Shaping a minibinder against TsaE

The binder covered a stretch of TsaE made of an exposed loop, the strands that follow it and a neighboring helix, a surface mixing hydrophobic side chains with acidic ones. The target was the tRNA threonylcarbamoyladenosine biosynthesis protein TsaE from Cytophagia, possibly just one domain of it, and the binder was an 84-residue helical protein.

Target sequence: MVIEVNGLDELKAAAQKIIDFAGEEKIWVLNGSMGAGKTTLSKAICAELGVMDTVQSPTFSIVNEYLTWNDEVIYHFDFYRLEHPEEALAIGVEEYFDSENLCLIEWPQKIGNLLPEKHLAVDIKDLGDKLRELTLTHHGER

Starting binder: SNEVRVAFMRRRVATRLAIVLRLMALGSPYALDYLKAFLEILEEIREKLKEFPEQDEDARELLDQVNETIEFVKEQIEEAEAAQ

Structure prediction before any mutation:
Amino acid sequence: MVIEVNGLDELKAAAQKIIDFAGEEKIWVLNGSMGAGKTTLSKAICAELGVMDTVQSPTFSIVNEYLTWNDEVIYHFDFYRLEHPEEALAIGVEEYFDSENLCLIEWPQKIGNLLPEKHLAVDIKDLGDKLRELTLTHHGER
Amino acid sequence: SNEVRVAFMRRRVATRLAIVLRLMALGSPYALDYLKAFLEILEEIREKLKEFPEQDEDARELLDQVNETIEFVKEQIEEAEAAQ
């Protein structure tokens, strides 16, 4: 599925389309270059799911936890600063991925084979002038 | 519900403490940055816990634990900075 987003005003509708497309998938990866809008999209998704706390990239804490108004947990990862495999093991990412809670993952390539084969990918392409193209793909076994 | 909020915050504190102890044991260069980020989260949780009723024993217990954890994290930050 391909979604075109023109400016911040359209992010709410895009987030809802992503939620609908995901179905029951709990592992969502957000791919894009630096500045493509991964964190901005994460904020929009969390807002649509009822997170009331401030959402920001967990670059230094590696993972943030959010509670929604209806008591659901969302895990938000940013692996940008990971440099060593033992750090991913120390975080215990597999316990999060197995939790049945939504996992929003920025910079998933940093964890290699620890990323579940079955996941939703959201690929963000920067087209300039606040225009973004989102490509939604289900990966892995059906 | 207040019970779910306290349980959520308790799990956040426990999980992050376990992670930082593992990073420190590994000698990870991220341990100091993680400690500083954890301190900010602990201070935020402490402020949220003050909003709970005085008779909420779970919230009071967690507040005591958070205060102790803040002191531990501050000590680790000082030690890590002194070793640089």
């Amino acid at each position: 599925m391909v979604i075109e987003v023109n400016g911040l005003d359209e992010l709410k509708a895009a987030a809802q389309k992503i939620i609908d497309f995901a179905g029951e998938e709990k592992i969502w990866v957000l791919n894009g270059s630096m500045g493509a809008g991964k964190t901005t999209l994460s904020k929009a998704i969390c807002a649509e799911l009822g997170v009331m706390d401030t959402v920001q990239s967990p670059t230094f804490s590696i993972v943030n936890e959010y509670l929604t108004w209806n008591d659901e947990v969302i895990y938000h990862f940013d692996f940008y600063r990971l440099e060593h495999p033992e750090e991913a093991l120390a975080i215990g990412v597999e316990e999060y991925f197995d939790s049945e809670n939504l996992c929003l993952i920025e910079w998933p390539q940093k964890i290699g084979n620890l990323l579940p084969e079955k996941h939703l990918a959201v690929d963000i392409k920067d087209l300039g002038d606040k225009l973004r193209e989102l490509t939604l793909t289900h990966h892995g076994e059906r | 519900s207040n019970e779910v909020r306290v349980a959520f915050m308790r799990r956040r504190v426990a999980t992050r403490l376990a992670i930082v102890l593992r990073l420190m044991a590994l000698g990870s260069p991220y341990a100091l940055d993680y400690l500083k980020a954890f301190l900010e989260i602990l201070e935020e949780i402490r402020e949220k816990l003050k909003e709970f009723p005085e008779q909420d024993e779970d919230a009071r217990e967690l507040l005591d634990q958070v205060n102790e954890t803040i002191e531990f994290v501050k000590e680790q930050i000082e030690e890590a900075e002194a070793a640089q």

All structures, and all verdicts on whether binding rose, fell or held, came from computation rather than measurement. Each step was made on the baseline, meaning the best design so far.

Step 1 was T15L, in the binder's first helix, where Thr15 grazed the target's Tyr96. The variant was predicted to be a poorer binder. It could not be placed reliably on the target, so contacts offered no explanation.

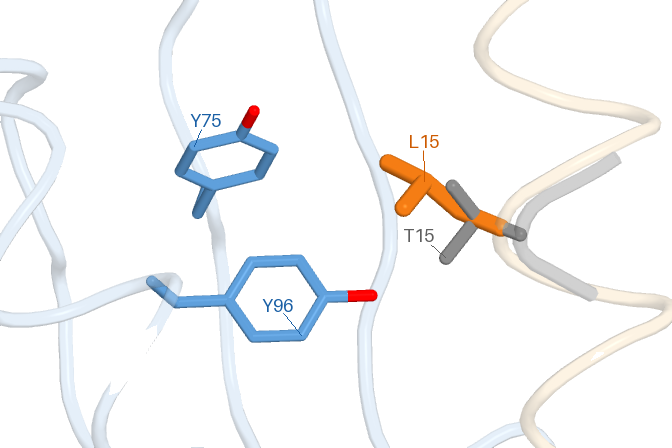
T15L near the target's Tyr75 and Tyr96, with the old side chain gray, the new one orange and target residues blue. Here and below, any dashes link polar atoms that lie close in one sampled model; the description keeps to bonds found in a majority of the models.

Step 2 paired R12Y with Y34F. Arg12, in the first helix, formed a salt bridge with the target's Glu65, and Tyr34, in the second, rested on its Ser61. Predicted affinity fell. No trustworthy complex emerged, though losing the salt bridge was a plausible cost.

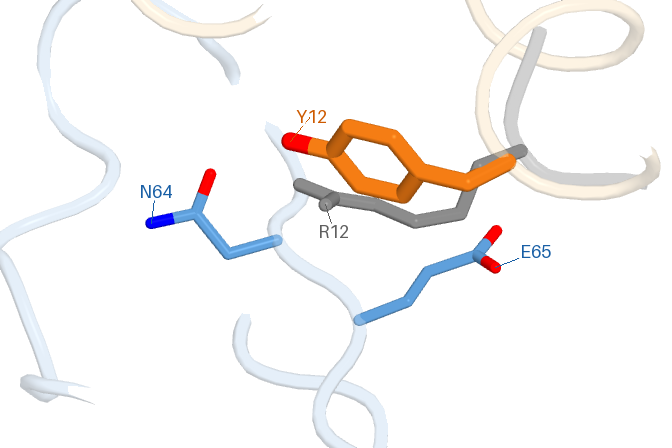
R12Y beside the target's Asn64 and Glu65.

Step 3 combined R12W, L26I, D33L and Y34H. Besides the Arg12 and Tyr34 contacts, Leu26 brushed the target's Glu86 and Ala90, while Asp33 lay against its Phe60 and paired with its Arg81. The modelled effect was unfavorable. The binding mode was uncertain, and although two salt-bridging residues had gone, no single substitution could be blamed.

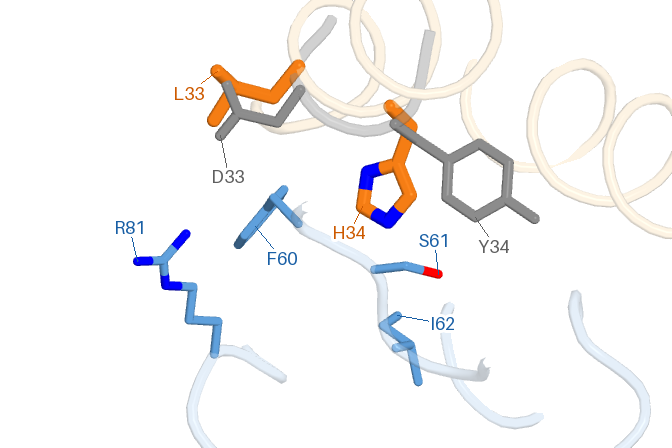
Y34H and D33L with the target's Phe60, Ser61, Ile62 and Arg81.

Step 4 tried T15N at the threonine skimming the target's Tyr96. Computed binding stayed flat, and the baseline was retained. Asn15 made the same light contact, suggesting that this site tolerated a small polar residue better than leucine.

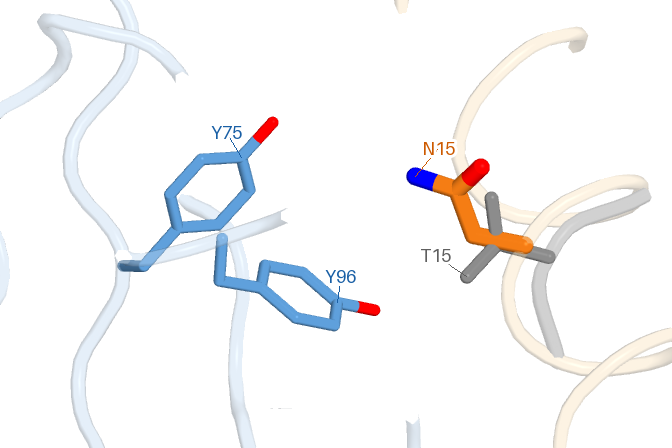
T15N near the target's Tyr75 and Tyr96.

Step 5 made Y34F and A37S in the second helix. Both original residues touched the target's Ser61, and Ala37 also met Phe60. The pair was predicted to outperform the baseline and was carried forward. Ser37 kept the alanine's contacts, while Phe34 additionally reached the target's Ile62. Dropping the hydroxyl may have suited that hydrophobic neighbor, but neither substitution was tested alone.

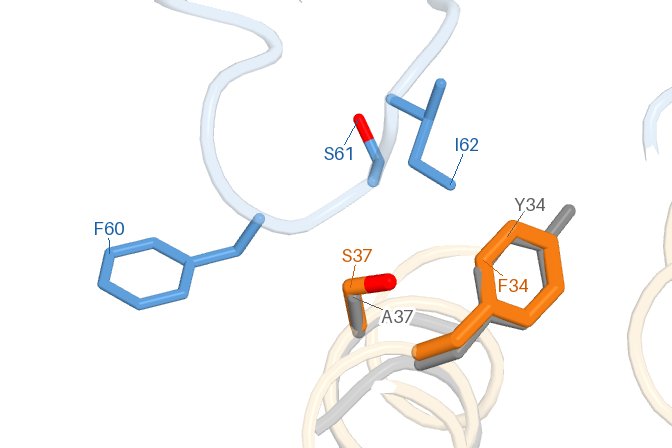
Y34F and A37S against the target's Phe60, Ser61 and Ile62.

Step 6 applied R5K, F8Q, Y30R and K48Q. Arg5 grazed the target's Leu67, Phe8 lay across Glu65, Tyr66, Leu67 and Val73, and Lys48 paired with Asp53. The binder's loop residue Tyr30 hydrogen-bonded to the target backbone from Thr59 to Ser61 and contacted Phe60, Ile62 and Arg81. Binding was expected to weaken sharply. No dependable pose was found, perhaps because two well-connected aromatic rings and a salt bridge were removed together.

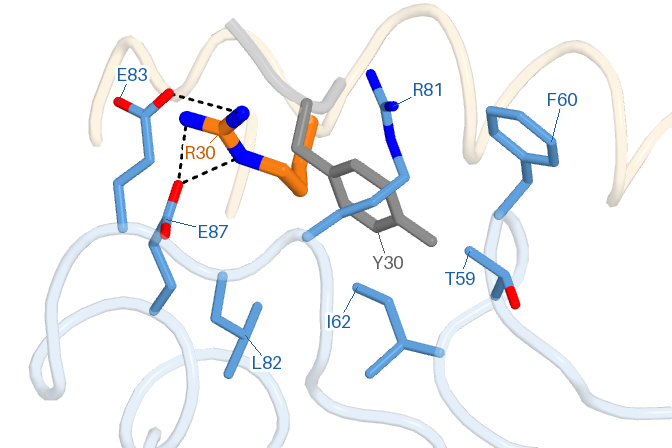
Y30R among the target's Phe60, Ile62, Arg81 and Glu87.

Step 7 was R16Q. Arg16, in the first helix, bonded to the backbone of the target's Val63 and formed a salt bridge with Glu65. The variant was modelled as an improved binder and became the baseline. Gln16 bonded to the backbones of both Ser61 and Val63, and the binder's Leu23 gained packing on Ile62 and Ile91. The shorter amide apparently fitted well enough to outweigh losing both its own and Arg12's salt bridges to Glu65.

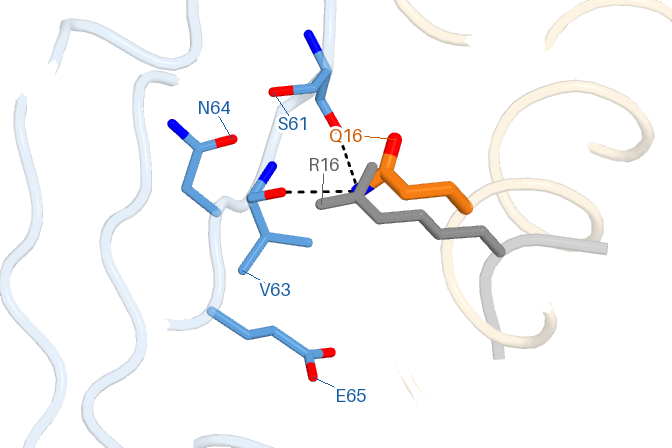
R16Q with the target's Ser61, Val63 and Glu65.

Step 8 joined F8L with P29E. Phe8 covered its patch on the target's strands, and Pro29, in the binder's loop, sat against the target's Glu83. Predicted affinity dropped. Leu8 no longer reached Tyr66 or Val73, and Glu29, despite bonding to Glu83 through its backbone, put negative charges close together. Either could have hurt.

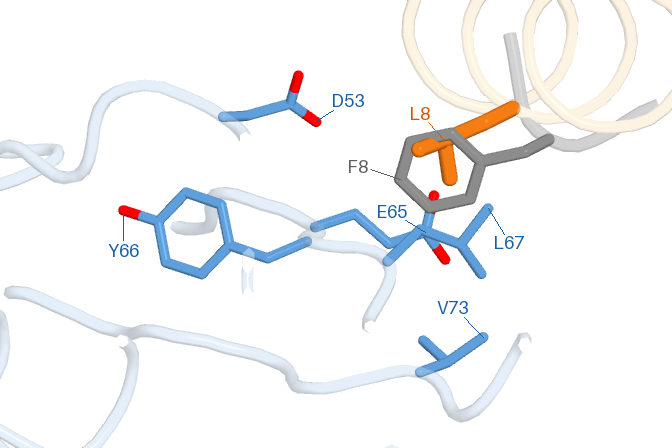
F8L facing the target's Glu65, Tyr66, Leu67 and Val73.

Step 9 tested R12Y alone, with Arg12 now only skimming the target's Glu65. The computed effect was unfavorable. Tyr12 packed on Val55, Asn64 and Glu65, but Gln16 lost its bond to the target's Ser61 and Tyr30 left Phe60. The ring may have gained local contact at the expense of the fit elsewhere.

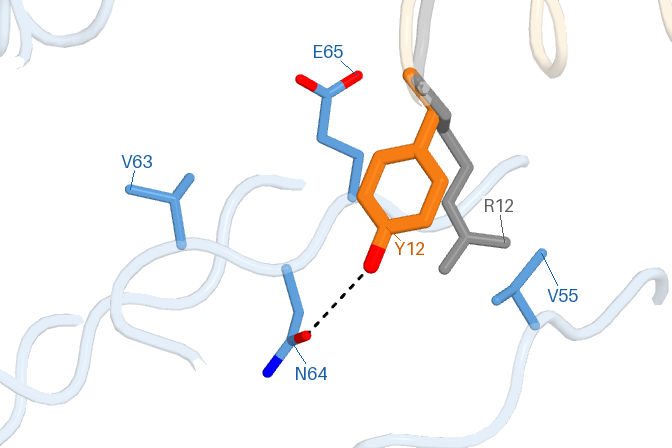
R12Y with the target's Val55, Asn64 and Glu65.

Step 10 combined M9W, R12Y, T15N and E44Q. Met9 and Glu44 had no consistent target contact, Arg12 grazed the target's Glu65, and Thr15 grazed Glu65 and Tyr96. Predicted binding rose greatly, and all four were kept. Tyr12 now bonded to the backbone of Val55 as well as packing on it, and Asn15 bonded to Glu65. Gln44 packed on Val55 and bonded to the Gln56 backbone, while Trp9 lightly touched Asp53 and Val55. Since neither R12Y nor T15N had helped alone, the gain probably needed the other substitutions or the combination, which gripped the target's loop from both helices.

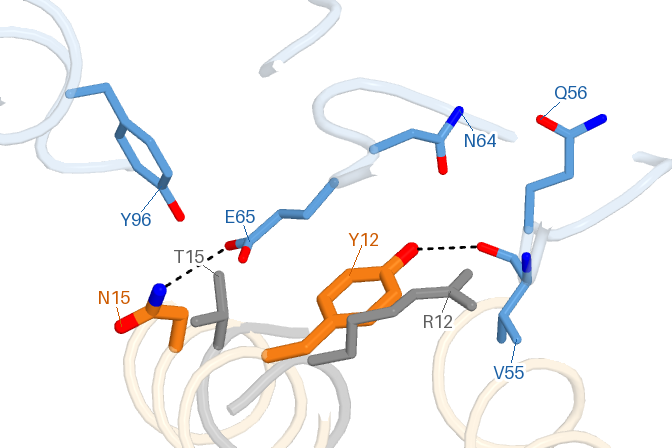
R12Y and T15N with the target's Val55, Gln56, Asn64 and Glu65.

Step 11 was I41Q, in the second helix, where Ile41 rested on the target's Val55 and Gln56. It was predicted to underperform the baseline. Gln41 still touched Val55, reached Ser57 and bonded to Asn64, but the binder's Tyr12 lost its hold on Val55. The new polar bond seemingly did not repay the disturbed packing.

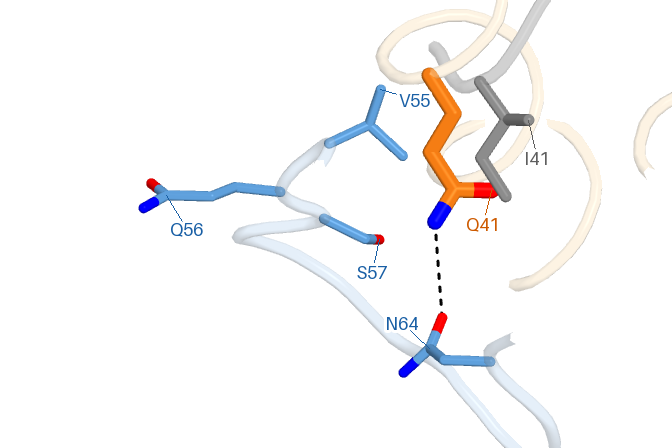
I41Q beside the target's Val55, Gln56, Ser57 and Asn64.

Step 12 made P29S, at a proline by then just brushing the target's Glu87. Binding was expected to strengthen, and the serine stayed. Ser29 bonded to Glu83 through both backbone and side chain, though Tyr30 gave up its own bond to that residue. Replacing proline frees a backbone NH, and serine likely exploited this without the repulsion that glutamate brought.

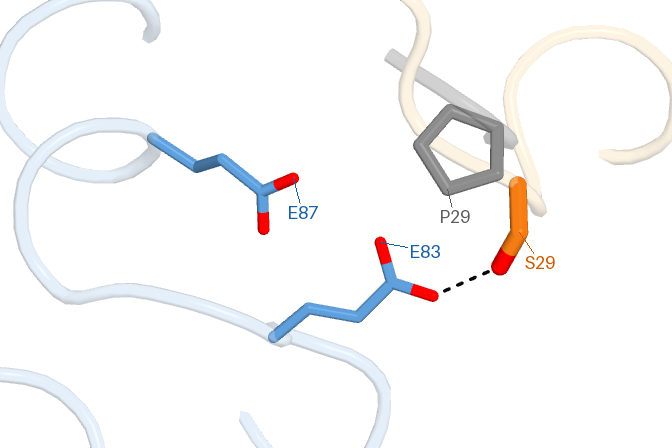
P29S near the target's Glu83 and Glu87.

Step 13 paired F8Y with R22Y in the first helix. Phe8 occupied its usual patch, and Arg22 packed on the target's Ala90 and bonded to its backbone. The variant was modelled as a much weaker binder. Tyr8 gained a bond to the Glu65 backbone but lost Val73, while Tyr22 kept the Ala90 packing without the hydrogen bond. Either loss might have contributed.

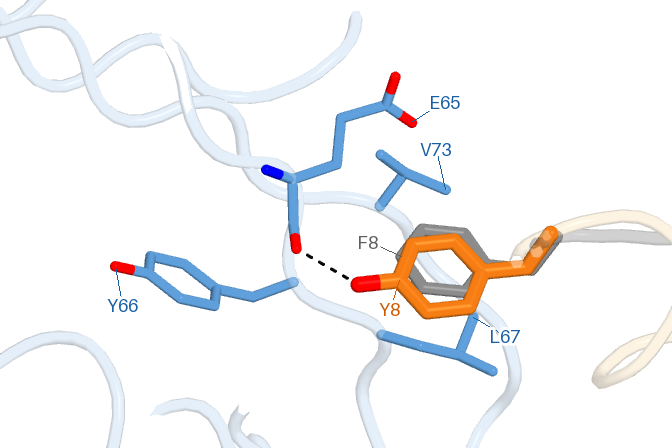
F8Y facing the target's Glu65, Tyr66, Leu67 and Val73.

Step 14 was S28I, at a loop serine hydrogen-bonded to the target's Glu87. Predicted affinity was essentially unaltered, so Ser28 remained. Ile28 packed against Glu87 instead, suggesting that the bond was replaceable.

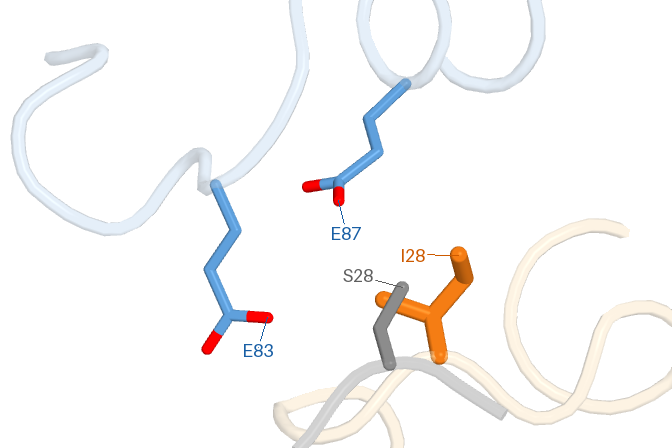
S28I near the target's Glu83 and Glu87.

Step 15 combined Y30W and E43K. Tyr30 nestled among the target's Phe60, Ile62, Arg81, Leu82, Glu83 and Glu87, bonding to the last, while Glu43 made no lasting contact. The computed effect was unfavorable. Trp30 kept the Glu87 bond and added one to the Arg81 backbone, but stopped packing on Phe60, Arg81 and Glu83. The larger ring may have fitted poorly, though Lys43, still out of contact, could not be excluded as a cause.

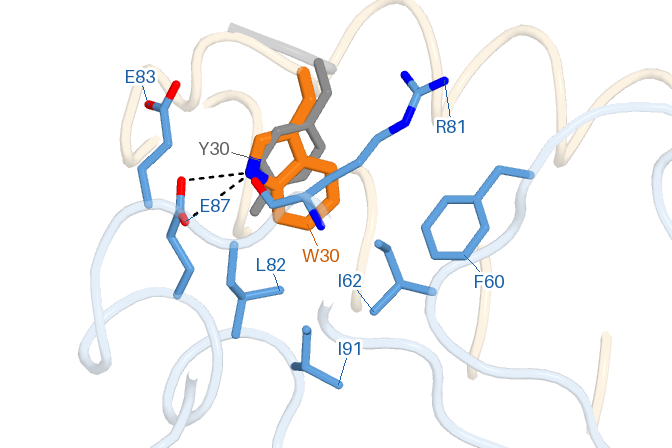
Y30W among the target's Phe60, Ile62, Arg81, Leu82 and Glu87.

Step 16 tried L26K at the end of the first helix, where Leu26 leaned on the target's Glu87. Modelled binding went down. Lys26 lay against Ala90 and formed no salt bridge despite the nearby glutamates, and the binder's Leu23 also left Glu87. Packing probably mattered more here than charge.

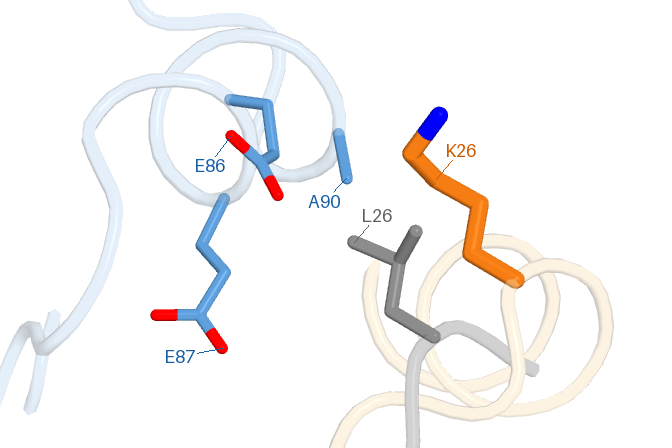
L26K near the target's Glu86, Glu87 and Ala90.

Step 17 was I41Y, at the isoleucine resting on the target's Val55 and Gln56. It was predicted to fall far short of the baseline. Tyr41 touched Val55 and Pro58, but the binder's Tyr12 again lost Val55, and its Arg5 lost a salt bridge to Asp53. Like glutamine, the longer side chain seemed to disrupt the arrangement around Val55.

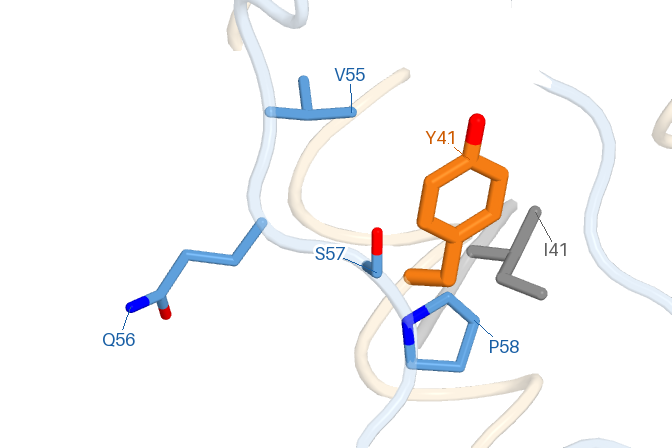
I41Y beside the target's Val55, Gln56, Ser57 and Pro58.

Step 18 made Q65Y in the binder's third helix, where Gln65 had no regular target contact. Binding was expected to persist unchanged, and the baseline stood. Tyr65 made no steady contact either, as fits a position away from the interface.

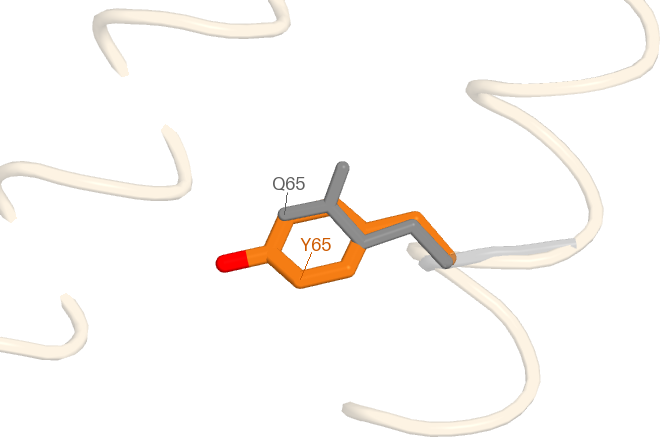
Q65Y, with no target residue close enough to draw.

The best design came from step 12 and carried M9W, R12Y, T15N, R16Q, P29S, Y34F, A37S and E44Q. It was predicted to bind far better than the start, with a confidently modelled interface.

Final binder: SNEVRVAFWRRYVANQLAIVLRLMALGSSYALDFLKSFLEILEQIREKLKEFPEQDEDARELLDQVNETIEFVKEQIEEAEAAQ

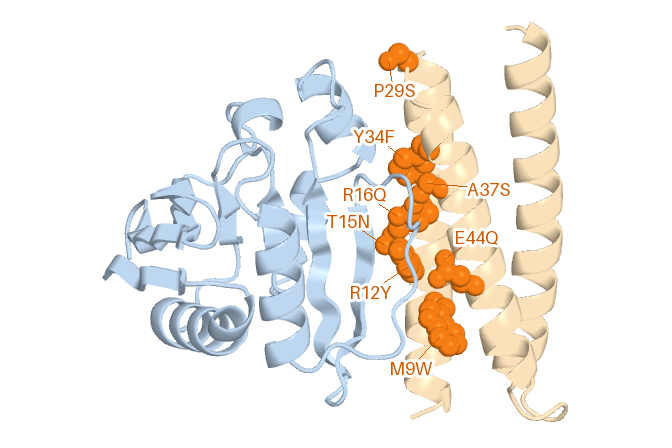
The final complex, with the target pale blue, the binder pale orange and side chains changed from the start shown as orange spheres.

Overall, the predictions favored a binder that surrounded the target's Val55 with Tyr12, Gln44 and a compact hydrophobic Ile41, with Arg5 and Lys48 pairing with nearby Asp53. Along the target's strands, they favored Phe8 over Leu67 and Val73, and neutral amides at binder positions 15 and 16 for Glu65 and the Val63 backbone. The target's Phe60 and Ile62 were best covered by Tyr30 and Phe34, with the binder's Asp33 pairing with Arg81. On the acidic side, the preference was for Ser29 at Glu83 and Leu26 against Glu87.

The predictions disfavored glutamine or tyrosine at binder position 41, leucine at 15, lysine at 26, and Tyr12 without its accompanying substitutions. Replacing Phe8, Arg22 or Tyr30, or placing an acid beside the target's Glu83, also looked risky, although those changes were only tested in combinations.